# Substitutions in an antibody Fv against a PadR-domain protein

The surface covered by this antibody Fv was a largely helical patch on a bacterial transcription regulator, a PadR N-terminal domain-containing protein. All structures and binding outcomes here were predicted from modeled complexes, not measured.

Target sequence: MLNKQEILRGLTDTLILGRLYSKDSYGYEINKQIHQKSSSLFQLTEATLYTAFRRLEAAGLLTSYWGDGDTGARRRYYSITKTGKKLYRENVNDWEGFSAAISGLLEL

Starting Fv: VH: EVQLQESGPSLVKPSQTLSLTCSVTGDSIASHYWSWIRKFPGNKLEYMGYIVDEDDAGYHPSLKSRISITRDTSKNQHYLQLSSVTTEDTATYYCANKKLVYWGEGTLVTVSA VL: DIVLTQSPATLSVTPGDSVSLSCRASQSVEVYLHWYQQKSHESPRLLIKYVRQLLSGIPSRFSGSGSGTDFTLSINSVETEDFGMYFCQQNRKSLYTFGGGTKLEIK

In silico complex, binder last:
């Protein structure tokens, strides 16, 4: 069996950018969406997630701000930048070529 | 099913601006990337450029001083403008998605005095 | 700019012949090389993506091969419906380019 979580770990930053592409969000919701949309194949630890947020923000791919929910709890929201959107689109295209090459290598 | 249709004048005079519209049905243009391609007499294809959104468009270097690709998401249309045309701009113009899987039927534009 | 050079410019064959069409890139495009067919008065039709992946509905007599800078489209046992123009196209760079085309015509 493939170690799917290990394979997907190299995509962490791209997966986060993808969740933020159309809408700002916060850590719990981002991780929940990644888990759900991967059909439960992949879930980030909190440490991995917030380390990635710091890296992406430092690289100018995200910004963040504090927001209030209806319940009054403060949450740190992340917003993708124009540079972050461009990188995400490039990475999706690179993935398509890379996955085509890998599938060709793995065919019997 | 995604469908694309080009529309605009079939005859344009030299020095004028060529303006074409691509109407998209079956999907929203806001979630995709869109391209313009032309085919010259003699069957040569040229990729003219693309638009992702108002902040991300790219143009063929030989055209970048004369070309503009824009969009109107409320009408689900994107547009090509090519200024200062000459007879060498006579071609069939196509719109397509960025991966060039879905193409319009094409529209012949002749540049002639 | 990545220049794609197709050869031959014209290929005259009899139905039933098998043929190969060449596309050479001025620099590596890795696997980002695609093949299109265009018949008279039609829009280009994508046949093969990423060198060798046939699109759904494309007959198995079509195949693609190559990598990097040298690519081939092969048609085993050409049928009358296959005559027309064939283009290679690269998307390794964001400003795509097309080859000059090969015309496949009846002998």
């Amino acid at each position: 069996m493939l170690n799917k979580q290990e394979i997907l770990r190299g995509l962490t930053d791209t997966l986060i950018l993808g969740r933020l592409y159309s809408k700002d969000s916060y850590g719990y919701e981002i991780n929940k969406q990644i888990h759900q949309k991967s059909s439960s194949l992949f879930q980030l630890t909190e440490a991995t997630l917030y380390t990635a947020f710091r890296r992406l923000e430092a690289a100018g791919l995200l910004t963040s701000y504090w927001g209030d929910g209806d319940t009054g709890a403060r949450r740190r929201y992340y917003s993708i930048t124009k540079t972050g959107k461009k990188l995400y689109r490039e990475n999706v295209n690179d993935w398509e070529g890379f996955s085509a090459a890998i599938s060709g290598l793995l065919e019997l | 099913e995604v469908q694309l249709q080009e529309s605009g004048p079939s005859l344009v005079k030299p020095s004028q601006t060529l303006s074409l519209t691509c109407s998209v049905t079956g999907d929203s243009i806001a979630s995709h990337y869109w391209s313009w391609i032309r085919k010259f007499p003699g069957n040569k294809l040229e990729y003219m450029g693309y638009i992702v959104d108002e902040d991300d468009a790219g143009y063929h270097p030989s055209l970048k001083s004369r070309i503009s690709i824009t969009r109107d998401t409320s009408k689900n249309q994107h547009y090509l403008q090519l200024s200062s045309v000459t007879t060498e701009d006579t071609a069939t113009y196509y719109c397509a998605n960025k991966k060039l899987v879905y193409w319009g039927e094409g529209t012949l534009v002749t540049v002639s005095a | 700019d990545i220049v794609l050079t197709q050869s031959p410019a014209t290929l005259s064959v009899t139905p039933g012949d098998s043929v190969s069409l060449s596309c050479r890139a001025s620099q590596s495009v890795e696997v980002y090389l695609h093949w299109y067919q265009q018949k008279s008065h039609e829009s280009p039709r994508l046949l093969i993506k990423y060198v060798r992946q046939l699109l759904s509905g494309i007959p198995s007599r079509f195949s693609g091969s190559g990598s990097g800078t040298d690519f081939t489209l092969s048609i085993n046992s050409v049928e009358t419906e296959d005559f027309g123009m064939y283009f290679c196209q690269q998307n390794r760079k964001s400003l795509y380019t097309f080859g000059g085309g090969t015309k496949l015509e009846i002998k």

Numbering is sequential along each chain. Antibody residues are marked heavy or light, and all others belong to the target. The starting Fv, which could not be placed reliably on the target, served as the first lead.

## Heavy D55Y

This variant replaced an aspartate in CDR-H2 with tyrosine, at a position with no dependable contacts. Per the model, it probably impaired recognition of the target. The placement remained uncertain, so contacts could not explain the loss, and the substitution was dropped.

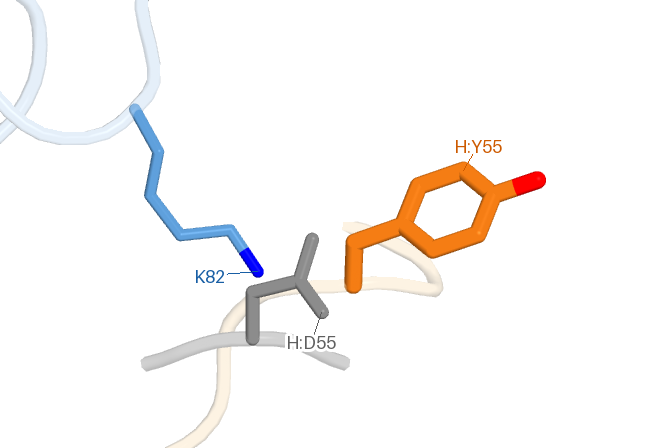
Heavy D55Y is shown with target K82, the old side chain in gray, the new one in orange and the target in blue. Only one of the repeated predictions is pictured each time, with dashes for its possible hydrogen bonds; the text counts only contacts that most of the models share.

## Light Y32W

Tryptophan replaced a CDR-L1 tyrosine whose contacts were likewise unresolved. The substitution shifted predicted binding favorably, and this variant became the current lead.

The Fv now had a defined position. Light W32 hydrogen-bonded to the backbone of N93 and lay against N93, D94 and G97. Glycine leaves a helix surface exposed, and the broad indole ring probably covered that spot well.

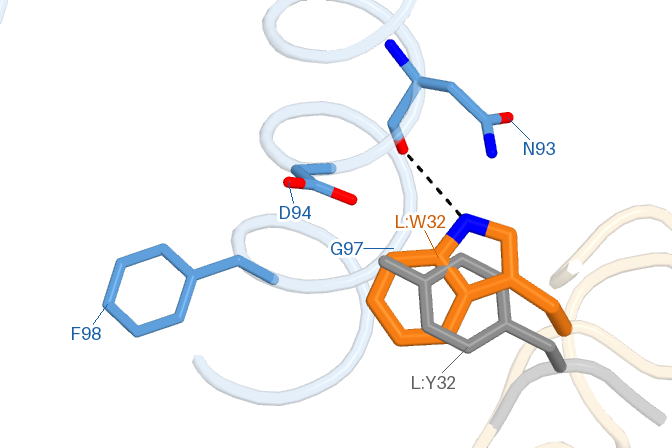
Light Y32W is shown with target N93, D94, G97 and F98.

## Heavy D53N + light Y50S

Heavy D53 in CDR-H2 formed a salt bridge with K85, while light Y50 in CDR-L2 rested on E96, G97 and A100. Compared with the current lead, the pair was predicted to reduce affinity sharply. The model no longer settled on a placement. A charge and an aromatic surface had gone together, so neither loss could be singled out, and both substitutions were discarded.

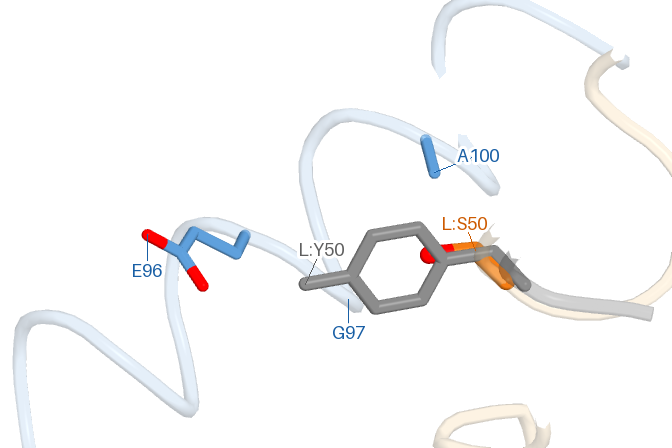
Light Y50S is shown with target E96, G97 and A100.

## Light W32S + light Y50H

This variant changed both rings flanking G97: light W32, which also touched N93 and D94, and light Y50, which also touched E96 and A100. As modeled, the Fv became far less sticky toward the target and lost its defined position. The smaller, more polar side chains probably left too much helix uncovered. Neither was kept.

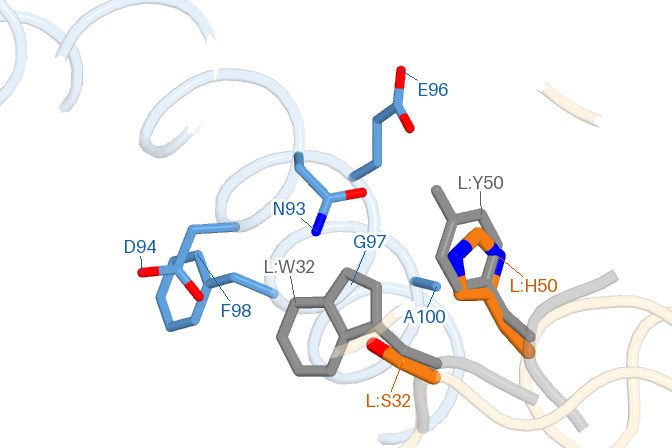
Light W32S + light Y50H is shown with target N93, D94, E96, G97, F98 and A100.

## Light W32Y + light L55E

Light W32, lying over N93, D94 and G97, reverted to tyrosine. Light L55 in CDR-L2, which had no consistent target contact, became glutamate. The model indicated that the pair probably impaired recognition, and the lead stood.

The tyrosine hydrogen-bonded to the backbones of N93 and D94 but packed only against N93 and G97. Light E55 found no partner, and light R92 lost its salt bridge with D94. Weaker engagement of D94 may have contributed.

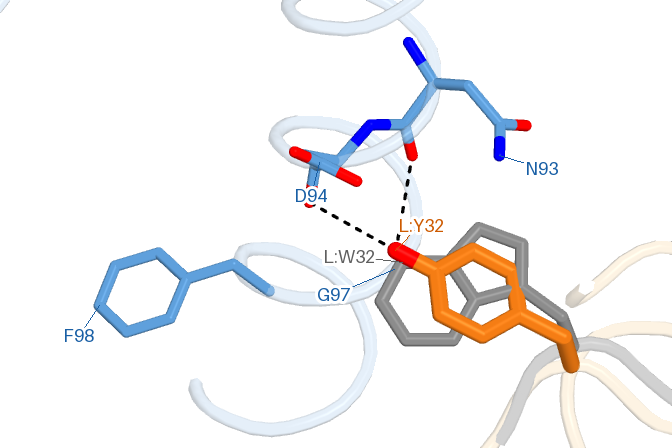
Light W32Y is shown with target N93, D94, G97 and F98.

## Light R92S

Serine replaced the CDR-L3 arginine that paired with D94. In the current lead, this shifted predicted binding unfavorably and was not adopted. Light S92 only grazed N93, apparently lacking the reach and charge to engage the aspartate.

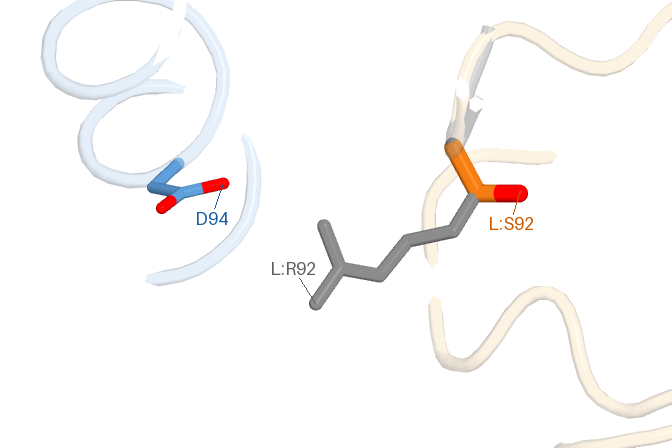
Light R92S is shown with target D94.

## Light Y50R

Arginine replaced the tyrosine covering E96, G97 and A100. The variant was predicted to reduce affinity greatly relative to the lead and was set aside. No reliable placement remained. Although arginine could in principle pair with E96, the position seemed to need a broad, uncharged ring, consistent with the serine and histidine variants.

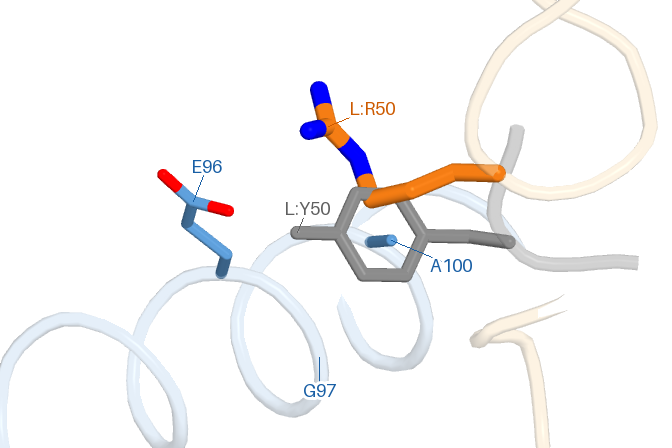
Light Y50R is shown with target E96, G97 and A100.

## Light W32S

Here serine alone replaced the tryptophan that packed against N93, D94 and G97 and bonded to the N93 backbone. It left the modeled Fv less sticky, so tryptophan stayed. Light S32 made no lasting contact, probably being too short to reach the helix. The loss was smaller than with light W32S + light Y50H, suggesting that the histidine had added its own penalty.

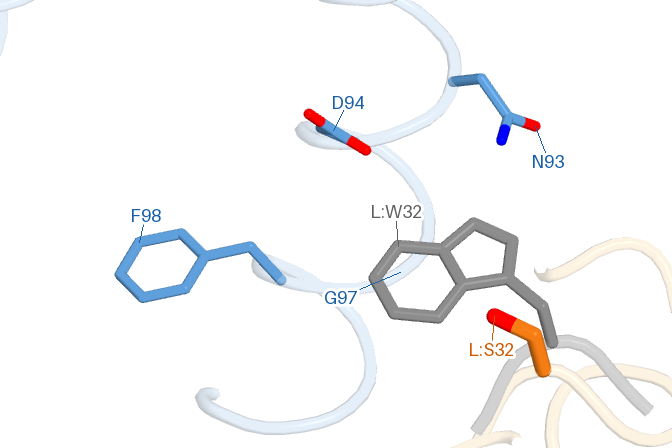
Light W32S is shown with target N93, D94, G97 and F98.

## Heavy D53E

This substitution lengthened the acid paired with K85 by one methylene. According to the model, it probably left recognition intact. Glutamate kept the salt bridge, suggesting that the flexible lysine accommodated either length. The lead retained aspartate.

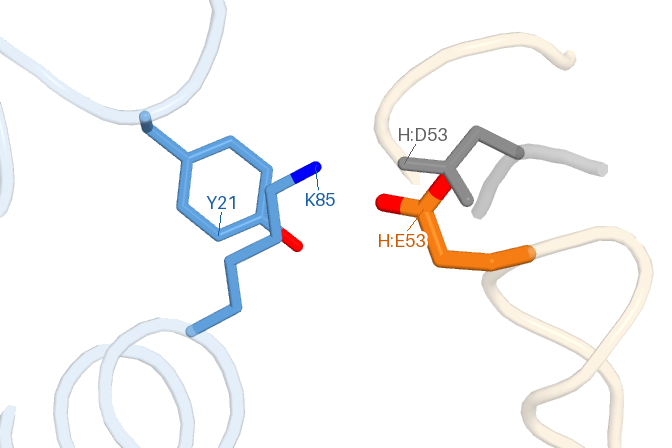
Heavy D53E is shown with target Y21 and K85.

## Light N91F

Phenylalanine replaced a CDR-L3 asparagine that hydrogen-bonded to N93 through both backbone and side chain. Placed in the current lead, it moved predicted binding unfavorably and was dropped. The placement became uncertain, perhaps because the bulky ring crowded the close approach to N93.

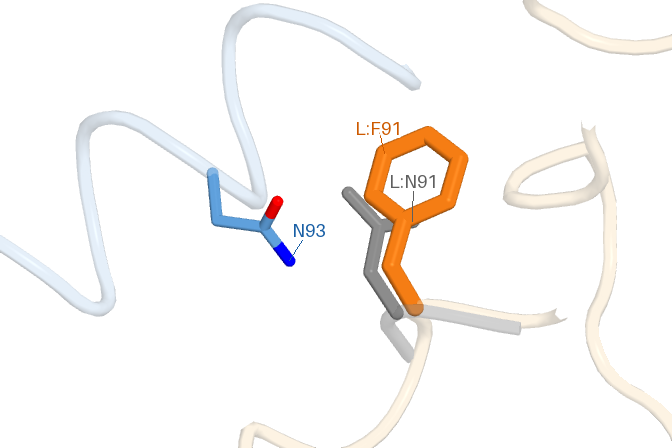
Light N91F is shown with target N93.

## Light R92E

This variant reversed the charge of the arginine bridging to D94. It was predicted to reduce affinity compared with the lead, which kept arginine. Like serine, glutamate merely brushed N93. The loss of the salt bridge was the likely cause in both cases.

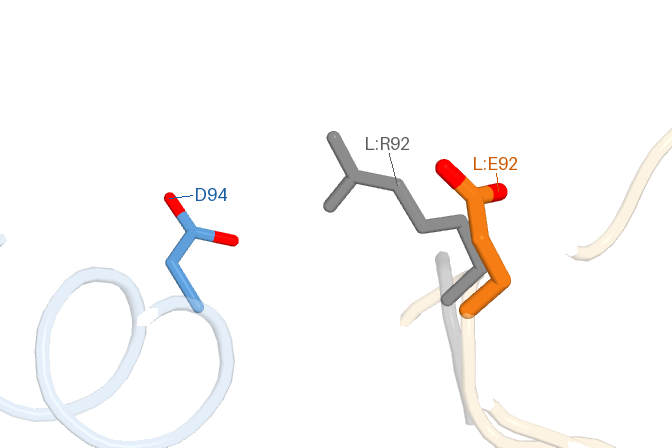
Light R92E is shown with target D94.

## Heavy Y33R + heavy K98L

Heavy Y33 in CDR-H1 packed against R89, and heavy K98 in CDR-H3 held a positive charge near that same arginine. Together the substitutions made the modeled Fv about as sticky as before, and neither was carried forward.

Heavy R33 touched Y21 and R89 only lightly, and heavy L98 had no consistent contact. Relief of charge repulsion may have offset the lost packing, although the effects were not separated.

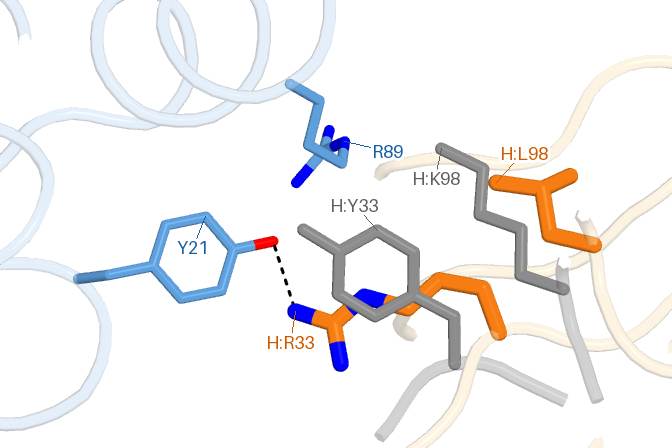
Heavy Y33R + heavy K98L is shown with target Y21 and R89.

## Heavy G58I

Isoleucine replaced a CDR-H2 glycine that had no stable contact with the target. Per the model, it probably enhanced recognition, and the variant became the current lead.

Heavy I58 packed against R89, while heavy Y33 and heavy V52 stopped doing so. Heavy D56 gained a hydrogen bond to Y21, and light Q53 gained one to the A100 backbone. The branched side chain likely suited the aliphatic stem of R89, and the distant changes suggested that the whole Fv had reseated.

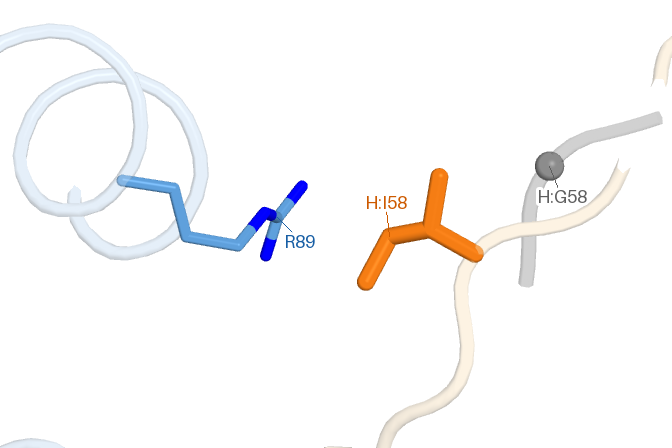
Heavy G58I is shown with target R89.

## Light V31I + light W32Y

Both positions lay in CDR-L1. Light V31 rested on G97, and light W32 spanned N93, D94 and G97. Introduced into the lead, the pair shifted predicted binding strongly for the worse and was rejected.

Light I31 reached A101 as well as G97. Light Y32 packed against N93 and G97 but not D94, and its hydrogen bond went to the D94 backbone instead of N93. Earlier comparisons made the loss of tryptophan the likelier cause, though the contacts did not explain so large a drop.

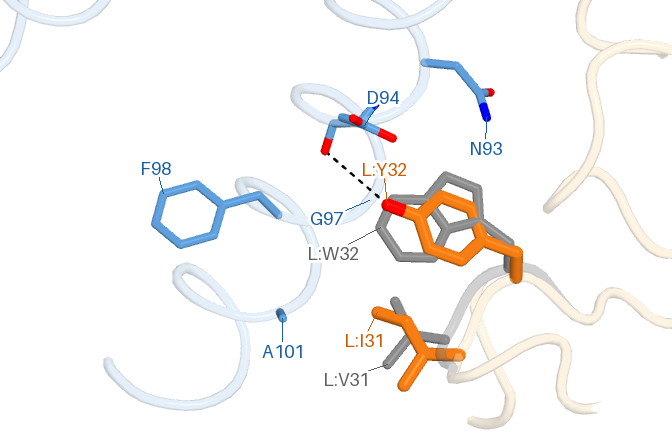
Light V31I + light W32Y is shown with target N93, D94, G97, F98 and A101.

## Heavy K98R + light S94E

In the current lead, neither heavy K98 nor light S94 in CDR-L3 held a steady target contact. The pair was predicted to enhance affinity, and both were carried forward.

Heavy R98 formed a salt bridge with E96, and light E94 formed one with R89, while light N91 lost its side-chain hydrogen bond to N93. The longer side chains presumably brought complementary charges within reach, but their individual shares were unknown.

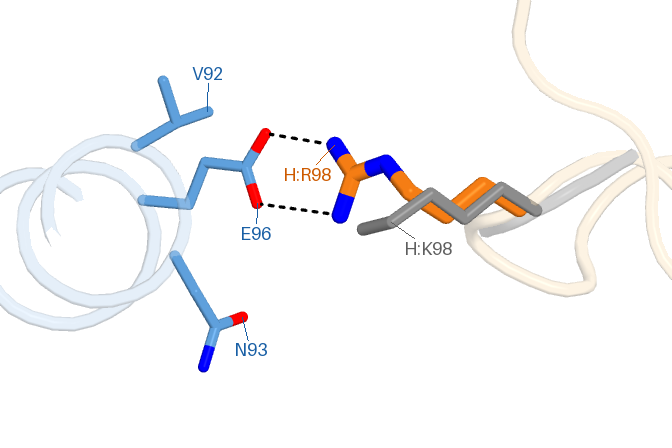
Heavy K98R is shown with target V92, N93 and E96.

## Light V31I + light N91A

Light V31 packed against G97, and light N91 now bonded to N93 only through its own backbone. The two substitutions made the modeled Fv stickier, and this variant took the lead.

Light I31 just brushed G97 and A101, and light A91 kept the backbone bond. The backbone of light R92 gained a hydrogen bond to N93, light Q53 packed against A100, and light E94 packed against R89. A smaller residue at light 91 may have let CDR-L3 sit closer, which would fit the phenylalanine result, but neither substitution was tested alone.

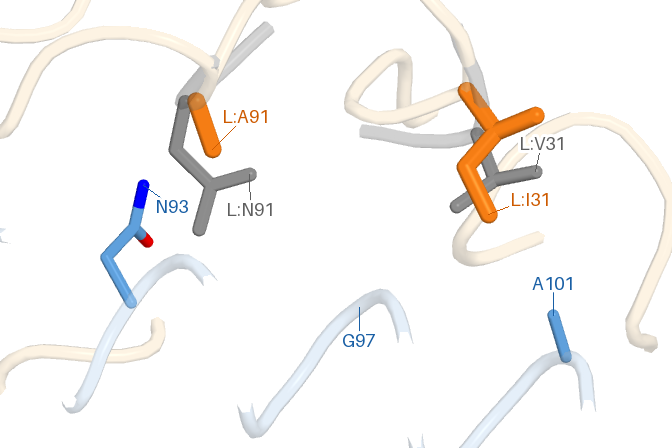
Light V31I + light N91A is shown with target N93, G97 and A101.

## The resulting design

The best design carried heavy G58I + heavy K98R + light V31I + light Y32W + light N91A + light S94E. It was predicted to bind far better than the starting Fv, with a confidently modeled interface.

Final Fv: VH: EVQLQESGPSLVKPSQTLSLTCSVTGDSIASHYWSWIRKFPGNKLEYMGYIVDEDDAIYHPSLKSRISITRDTSKNQHYLQLSSVTTEDTATYYCANRKLVYWGEGTLVTVSA VL: DIVLTQSPATLSVTPGDSVSLSCRASQSVEIWLHWYQQKSHESPRLLIKYVRQLLSGIPSRFSGSGSGTDFTLSINSVETEDFGMYFCQQARKELYTFGGGTKLEIK

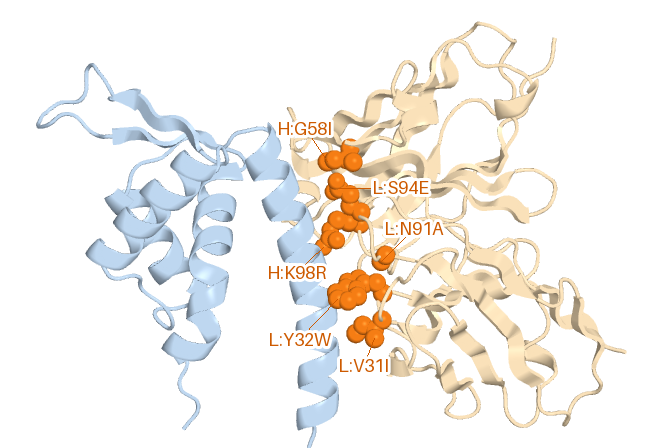
The whole final complex is shown with the target in pale blue, the Fv in pale orange and side chains that differ from the start as orange spheres.

## What the predictions favored on this target

The predictions favored broad aromatic rings over the helix around G97: tryptophan at light 32 and tyrosine at light 50. Nearby, N93 bonded to the backbones of light A91 and light R92, and light Q53 engaged A100.

Complementary charges surrounded this core. Light R92 paired with D94, heavy R98 and heavy K99 with E96, and light E94 and heavy D56 with R89, which also favored hydrophobic packing from heavy I58. At the edge, heavy V52 and heavy D56 met Y21. Heavy D53 ended up hydrogen-bonded to S22, having tolerated glutamate earlier when its partner was K85.

The predictions argued against shrinking light W32, replacing light Y50 with small or charged residues, removing the positive charge at light 92, and placing a bulky ring at light 91. Tyrosine at heavy 55 was also disfavored, though only in a design with no reliable placement.